# Redesigning a minibinder against a PaaI family thioesterase

The target is a PaaI family thioesterase from unclassified Candidatus Bipolaricaulota.

Target sequence: MGTGKELPRYPGCFVCGNRKENPLALGLSFVLEDGMVRAPFTPQREHAGYPGIVHGGIITSLLDEASIWAASAAAQAFCVTHSLKVKFLRPARVGEPLTVLAQMEGRQGRLLLVRARVETGEGQVLAQSQGSFLPRFRREWIRLVGPSERRGCHGAQGGEDRKAG

Starting binder sequence: NKEEEERKAVLDFMRELINDAIKVIKKKKKKKGKEKIVKEFEKVLKELRKLFKEAEKTEDVDEAARLQEELQDLYPENFL

Predicted complex (target, then binder):
Amino acid sequence: MGTGKELPRYPGCFVCGNRKENPLALGLSFVLEDGMVRAPFTPQREHAGYPGIVHGGIITSLLDEASIWAASAAAQAFCVTHSLKVKFLRPARVGEPLTVLAQMEGRQGRLLLVRARVETGEGQVLAQSQGSFLPRFRREWIRLVGPSERRGCHGAQGGEDRKAG
Amino acid sequence: NKEEEERKAVLDFMRELINDAIKVIKKKKKKKGKEKIVKEFEKVLKELRKLFKEAEKTEDVDEAARLQEELQDLYPENFL
């Protein structure tokens, strides 16, 4: 059983959104633990580029989204992508369970630097990225996730069901 | 309440952006040949402070959020 904090879904998001709201969403559910963001994902036939091989754009969206969550948690504000460099090391196969992982690497001024990777269940790295992210939406972060516990917060806060007593 | 917590978070974020802009301007002032760029950044900083003062006056969280977005839109990439 994981001890990490489950991150909420951003409404309508292509990567982490609820498929009931966005039928095209990949549906990843992210967990944050000790500064590492991660999510499992098993690519489907609809995510292929060449037959049986996952499109590089799908892999990139996993890396980008995981990185945005890592940066956003550190900034306490949702970030937008400033830059993203991706290395595709081995093909990802349709039907192969994957894990995307991301964590903060550092800061450069206002930019948050994040490193991410996509692995197989056996830990083989299929792709990796380095990116920079700009904090932009503080209110949306407070509404959906809430302030940090180190600032006396009671967890994520937003328009979603955060009022459980 | 929830809206007041959101409003305070918005104001804090605007303050962070302004403080970061001040740091960038101070670093550029230390470099020779940057006087024109520093003048441009100081003009932008003045506008950022104006938006922040407007945001401090309102109790309406939607208006504060709009002013934060406007402040961030004025924030030039060169501050990055």
């Amino acid at each position: 059983m994981g001890t990490g904090k489950e991150l909420p879904r951003y409404p309508g998001c292509f990567v982490c959104g609820n498929r009931k709201e966005n039928p095209l969403a990949l549906g990843l559910s992210f967990v944050l633990e000790d500064g590492m963001v991660r999510a499992p994902f098993t690519p489907q036939r609809e995510h292929a580029g060449y037959p049986g091989i996952v499109h590089g754009g799908i892999i990139t969206s996993l890396l980008d989204e995981a990185s945005i969550w890592a940066a956003s948690a550190a900034a306490q504000a949702f970030c937008v992508t400033h830059s993203l460099k991706v290395k595709f090391l081995r093909p990802a196969r349709v039907g192969e369970p994957l894990t995307v992982l991301a964590q903060m690497e550092g800061r450069q001024g206002r930019l948050l630097l994040v490193r991410a990777r996509v692995e197989t269940g056996e830990g083989q790295v299929l792709a990796q990225s380095q990116g920079s992210f700009l904090p932009r939406f503080r209110r949306e972060w407070i509404r959906l996730v809430g302030p940090s516990e180190r600032r006396g917060c009671h967890g994520a806060q937003g328009g979603e069901d955060r009022k459980a007593g | 309440n929830k809206e007041e917590e959101e409003r305070k978070a918005v104001l804090d974020f605007m303050r962070e952006l302004i403080n970061d802009a001040i740091k960038v301007i101070k670093k550029k002032k230390k470099k020779k040949g940057k006087e024109k760029i520093v003048k441009e950044f100081e003009k932008v900083l003045k506008e950022l402070r104006k938006l922040f003062k407007e945001a401090e006056k309102t109790e309406d969280v939607d208006e504060a959020a709009r002013l934060q977005e406007e402040l961030q839109d004025l924030y030039p990439e060169n501050f990055l």

Every structure and binding outcome here is computed, not measured.

## Trial 1: Phe13Leu, Asp20Asn

The binder's first helix takes leucine in place of Phe13 and asparagine in place of Asp20. Phe13 rests against target Ala77, Pro135, Arg136 and Arg138, while Asp20 forms a salt bridge with target Arg110.

The variant is predicted to bind worse, so the starting design remains the baseline. Leu13 misses target Ala77 and Pro135, and neutral Asn20 touches Arg110 without the salt bridge. Other contacts shift too, but the lost ring and charge are plausible causes.

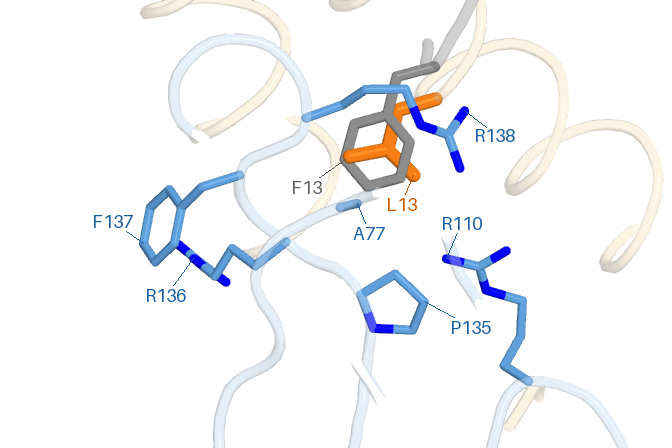
Leucine (orange) in place of Phe13 (gray), with target residues including Ala77, Pro135 and Arg138 (blue). In every panel, a dashed line is a polar contact in that particular model; some don't hold up in repeat predictions, and the text doesn't count them.

## Trial 2: Leu17Gln, Val61Tyr

Next come glutamine in place of Leu17, which touches target Arg110, and tyrosine in place of third-helix Val61, which touches target Arg139.

The pair comes out far behind in the prediction, with no reliable binding position. Added polarity or bulk may disturb packing against these arginines.

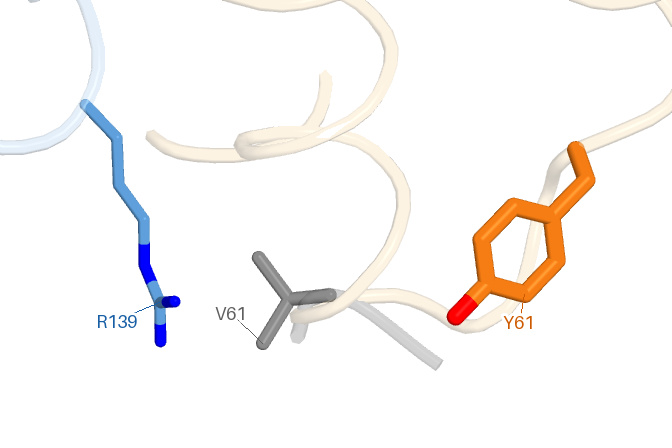
Tyrosine in place of Val61, overlaid on the baseline beside target Arg139.

## Trial 3: Glu5Leu, Phe13Glu, Ala65Arg, Gln72Arg

This trial puts leucine in place of Glu5, glutamate in place of Phe13, and arginine in place of Ala65 and Gln72. Glu5 and Ala65 graze target Pro147 and Arg139, respectively; Gln72 hydrogen-bonds to the backbone of target Pro135.

The design is far inferior by the score, and its placement is uncertain. The target's arginines may repel the new ones.

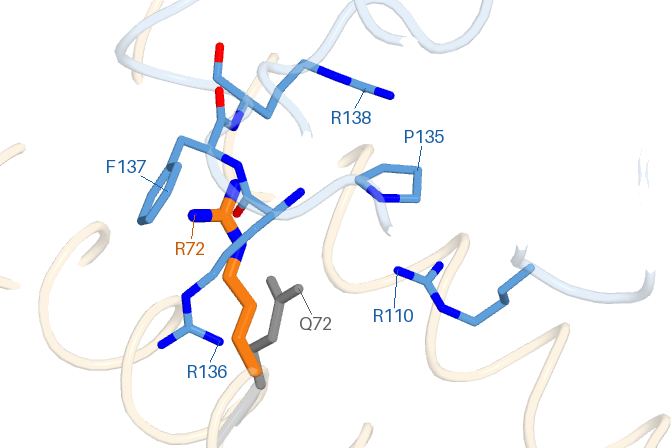
Arginine in place of Gln72, overlaid on the baseline near target Pro135 and Arg136.

## Trial 4: Tyr75Arg, Leu80Phe

The binder's terminal loop receives arginine in place of Tyr75, which leans on target Arg110, and phenylalanine in place of Leu80, which meets target Leu134.

Predicted binding is much worse, and no dependable complex emerges. Charge repulsion or crowding could be responsible.

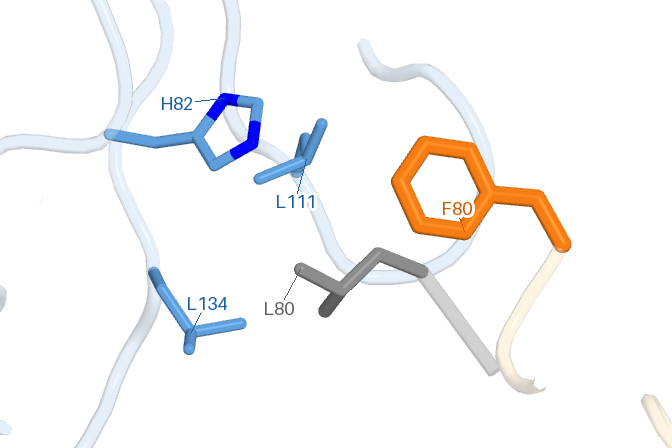
Phenylalanine in place of Leu80, overlaid on the baseline near target Leu111 and Leu134.

## Trial 5: Lys2Arg, Glu6Lys, Phe13Leu, Leu80Phe

Arginine in place of Lys2 and lysine in place of Glu6 join the previously tried Leu13 and Phe80. Lys2 has no lasting target contact, whereas Glu6 pairs with target Arg139 and touches Ile142 and Arg143.

The prediction puts this variant far behind, without a settled position. Reversing Glu6's charge probably hurts, though the repeated substitutions are also suspects.

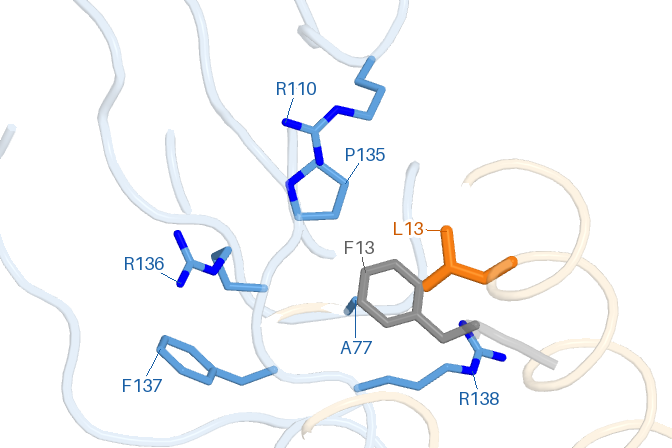
Leucine in place of Phe13, near target Ala77, Pro135 and Arg136.

## Trial 6: Lys2Leu, Phe13Asn, Glu16Asp, Ala65Gly

Here leucine stands in place of Lys2, asparagine of Phe13, aspartate of Glu16 and glycine of Ala65. Glu16 forms a salt bridge with target Arg138.

The design is predicted to bind far worse, leaving its contacts unclear. It gives up the aromatic ring, and the shorter acid may not reach its partner.

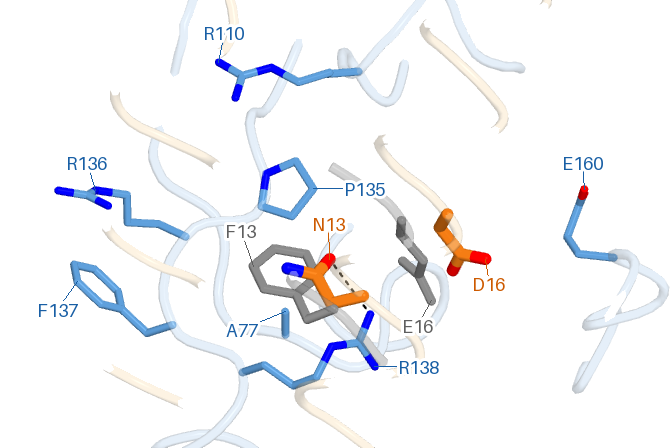
Asparagine in place of Phe13 and aspartate in place of Glu16, near target Pro135 and Arg138.

## Trial 7: Lys2His, Glu16Tyr, Asp20Glu, Tyr75Phe

The binder takes histidine in place of Lys2, tyrosine of Glu16, glutamate of Asp20 and phenylalanine of Tyr75. Both Asp20 and Tyr75 contact target Arg110.

By the score, the result is far inferior, and its interface is unresolved. Removing the charge that pairs Glu16 with target Arg138 is one possible cause.

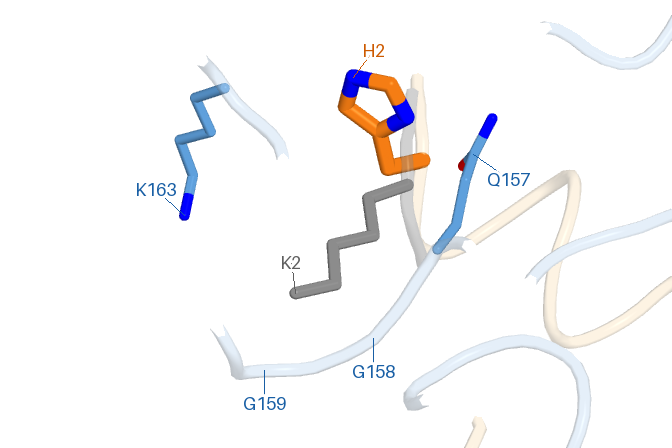
Histidine in place of Lys2, overlaid on the baseline near target Gln157 and Lys163.

## Trial 8: Glu5Met, Phe13Gly, Asp62Ser, Asp73Glu

Methionine goes in place of Glu5, glycine of Phe13, serine of Asp62 and glutamate of Asp73. On the third helix, Asp62 pairs with target Arg139 and Asp73 with target Arg136.

This set falls far behind in the prediction and cannot be placed reliably. Glycine removes the ring and may loosen the helix, while serine cannot form a salt bridge.

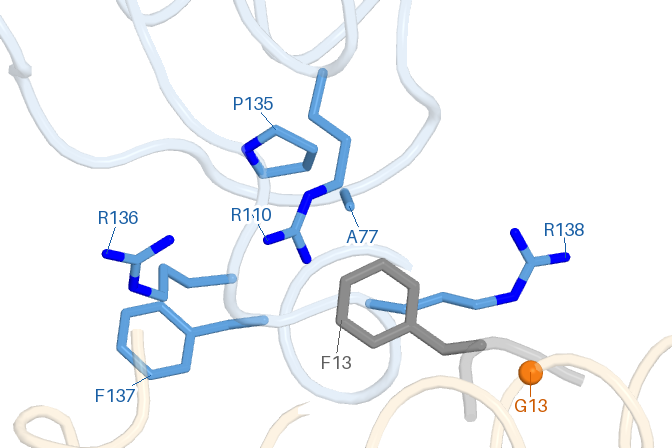
Glycine in place of Phe13, near target Ala77, Pro135 and Arg138.

## Trial 9: Glu6Asp, Val10Phe, Phe13Gln, Glu16Asp

The first helix receives aspartate in place of Glu6 and Glu16, glutamine in place of Phe13, and phenylalanine in place of Val10, which lies against target Arg139.

Binding is predicted to be far worse, with no convincing arrangement. Shortened acids, added bulk or the loss of Phe13 could each spoil the fit.

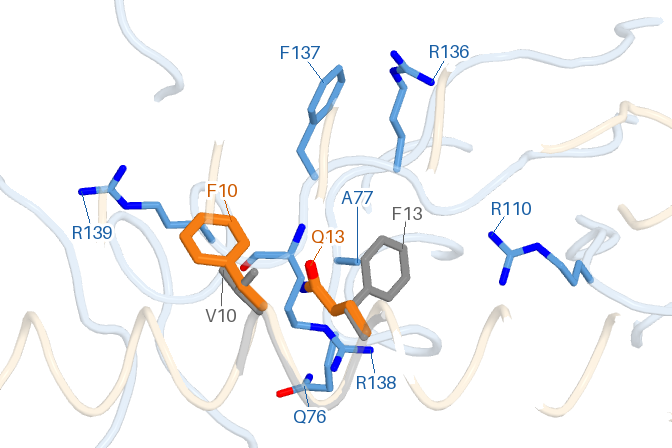
Glutamine in place of Phe13 and phenylalanine in place of Val10, overlaid on the baseline near target Arg138 and Arg139.

## Trial 10: Glu5Pro, Glu6Ser

This trial puts proline in place of Glu5, near target Pro147, and serine in place of Glu6, a partner of target Arg139.

The pair is greatly inferior by the score, its position uncertain. Proline may distort the helix, and serine forfeits the charge attraction.

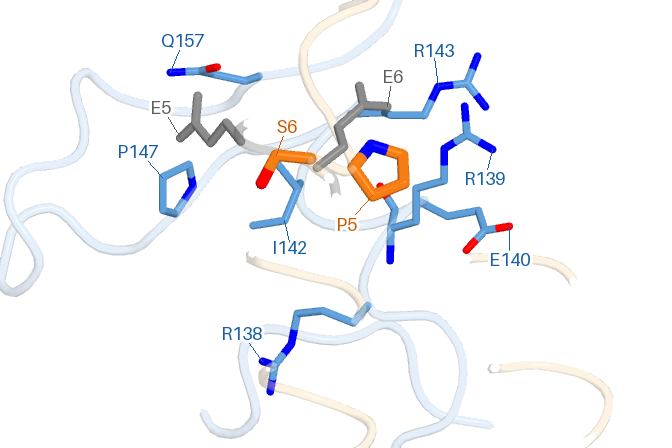
Proline in place of Glu5 and serine in place of Glu6, overlaid on the baseline near target Arg139 and Pro147.

## Trial 11: Glu6Phe, Asp20Tyr, Glu69Asn, Gln72Ala

Phenylalanine goes in place of Glu6, tyrosine of Asp20, asparagine of Glu69 and alanine of Gln72. Glu69 brushes target Arg136, which Gln72 also touches.

The variant comes out far behind in the prediction, with no trustworthy interface. Stripping acids from a face that meets arginines is a likely contributor.

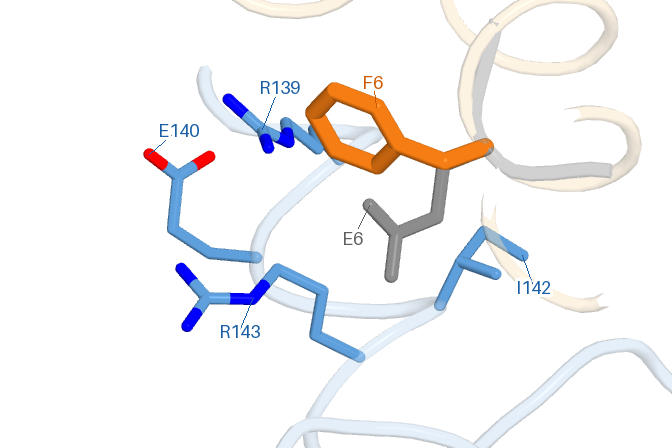
Phenylalanine in place of Glu6, overlaid on the baseline near target Arg139, Ile142 and Arg143.

## Trial 12: Leu17Ile, Lys28Met

The first helix takes isoleucine in place of Leu17, which touches target Arg110, and methionine in place of Lys28, which has no consistent target contact.

The design is predicted to bind better and becomes the baseline. Ile17 still meets Arg110 and Met28 finds no steady partner, so the contacts do not explain the gain.

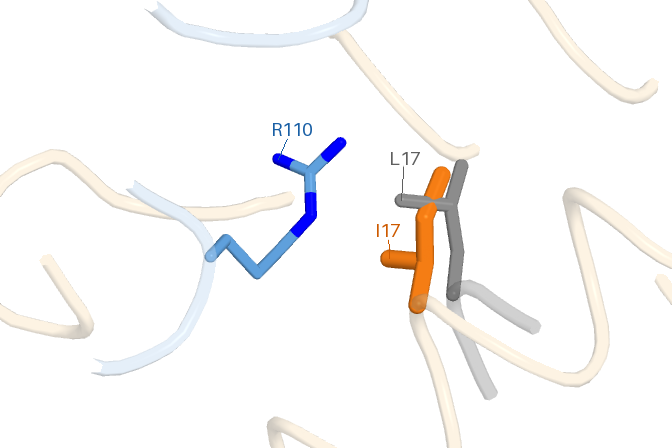
Isoleucine in place of Leu17, beside target Arg110.

## Trial 13: Ala9Gly, Phe13Asp

Glycine in place of Ala9 accompanies aspartate in place of Phe13. Ala9 nestles against target Arg138 and Ile142.

Predicted binding is far worse, and the complex is poorly defined. Even among arginines, an acid may be a poor replacement for the ring, although glycine could also weaken the helix.

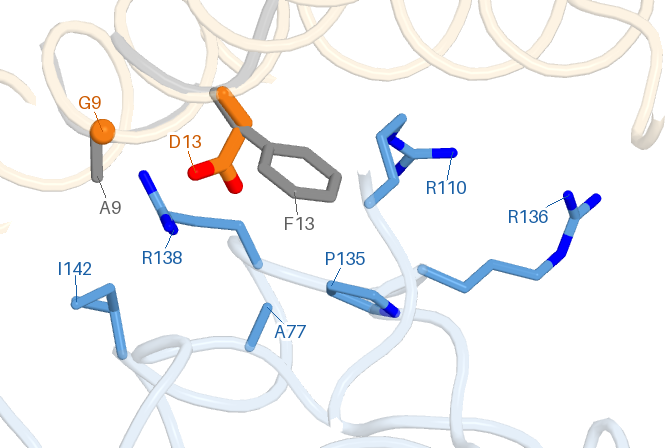
Aspartate in place of Phe13 and glycine in place of Ala9, overlaid on the baseline near target Arg138 and Ile142.

## Trial 14: Glu5Asp, Ala9Lys, Ile17Val, Leu80Val

Aspartate stands in place of Glu5, lysine of Ala9, and valine of both Ile17 and Leu80. In this baseline, Glu5 rests on target Pro147, and Leu80 on target Leu111 and Leu134.

The result is far inferior by the score, with no clear binding position. Lys9 may crowd and repel target Arg138, while the valines offer less surface for packing.

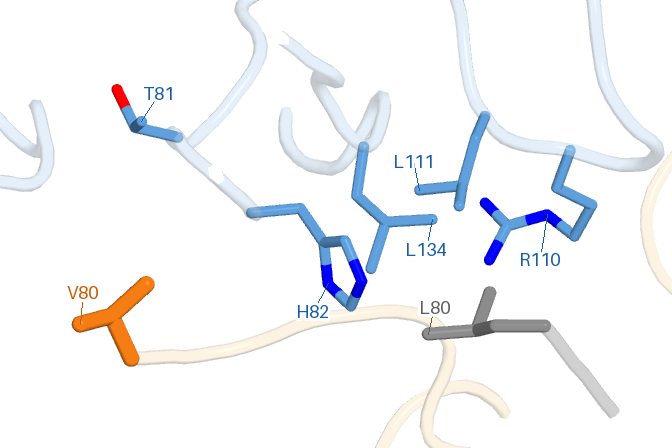
Valine in place of Leu80, overlaid on the baseline near target Leu111 and Leu134.

## Trial 15: Lys2Gln, Glu69Met

The binder receives glutamine in place of Lys2, still without a steady partner, and methionine in place of Glu69, which now forms salt bridges with target Arg136 and Arg162.

The pair comes out ahead in the prediction and is carried forward. Met69 lies against target Arg136 and Phe137, Gln2 grazes target Ile142 and Arg143, and binder Gln68 gains a hydrogen bond to the Arg136 backbone. These contacts may outweigh the lost salt bridges, though neither substitution is tested alone.

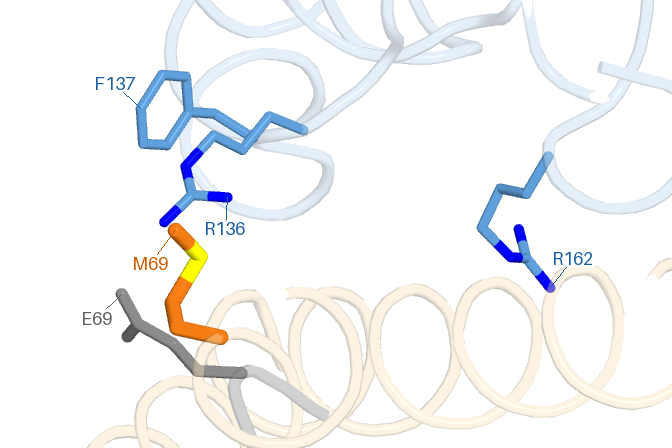
Methionine in place of Glu69, near target Arg136, Phe137 and Arg162.

## Trial 16: Val24Ala, Arg49Lys, Thr58Ser, Ala65Val

Alanine goes in place of Val24, lysine of Arg49, serine of Thr58 and valine of Ala65. Only Ala65 has even a light steady contact, with target Arg139.

The variant is superior by the score and becomes the baseline. Val65 sits against Arg139, while the other new residues stay off the interface. Binder Ala9 gains a backbone hydrogen bond to target Arg138, and Asp20 regains its salt bridge with target Arg110. Valine may fill a gap, but its effect is not isolated.

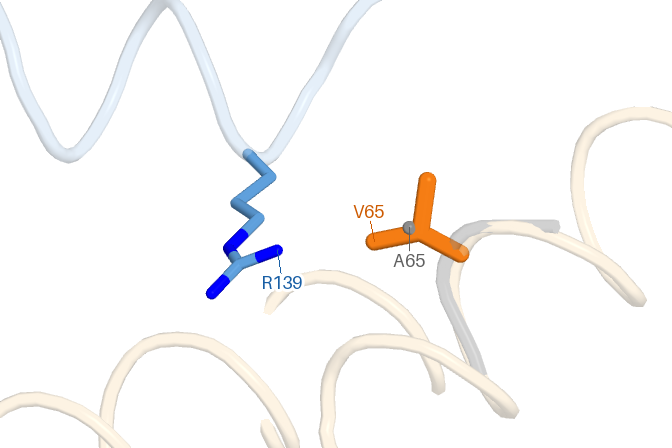
Valine in place of Ala65, beside target Arg139.

## The final design

The trial 16 design is the best overall and is predicted to bind far better than the start, with a confidently modelled interface. It carries Gln2, Ile17, Ala24, Met28, Lys49, Ser58, Val65 and Met69.

Final binder sequence: NQEEEERKAVLDFMREIINDAIKAIKKMKKKKGKEKIVKEFEKVLKELKKLFKEAEKSEDVDEAVRLQMELQDLYPENFL

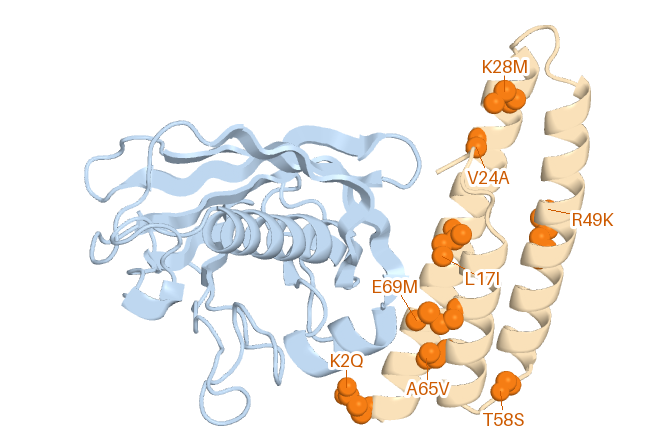
The final complex, with the target pale blue, the binder pale orange and the substituted side chains as orange spheres.

## What this target wants from a binder

The site is rich in arginines, which offer both a charged tip for salt bridges and a hydrocarbon stem for packing. The predictions favor a binder that supplies both kinds of contact. Acids at binder positions 6 and 62 pair with target Arg139, while those at 16, 20 and 73 pair with target Arg138, Arg110 and Arg136, respectively.

Between these acids, the predictions favor nonpolar binder residues: small Ala9, aromatic Phe13, branched Ile17, flexible Met69, and valines at 10, 61 and 65 around target Arg139. Binder Gln68 and Gln72 hydrogen-bond to the target's backbone, and Tyr75 and Leu80 add packing from the terminal loop.

Because the substitutions always come in groups, the warnings are inferences. The predictions argue against replacing Phe13, adding positive charge opposite the arginines, putting glycine or proline into the contacting helices, and removing an interface acid without gaining other contacts in return.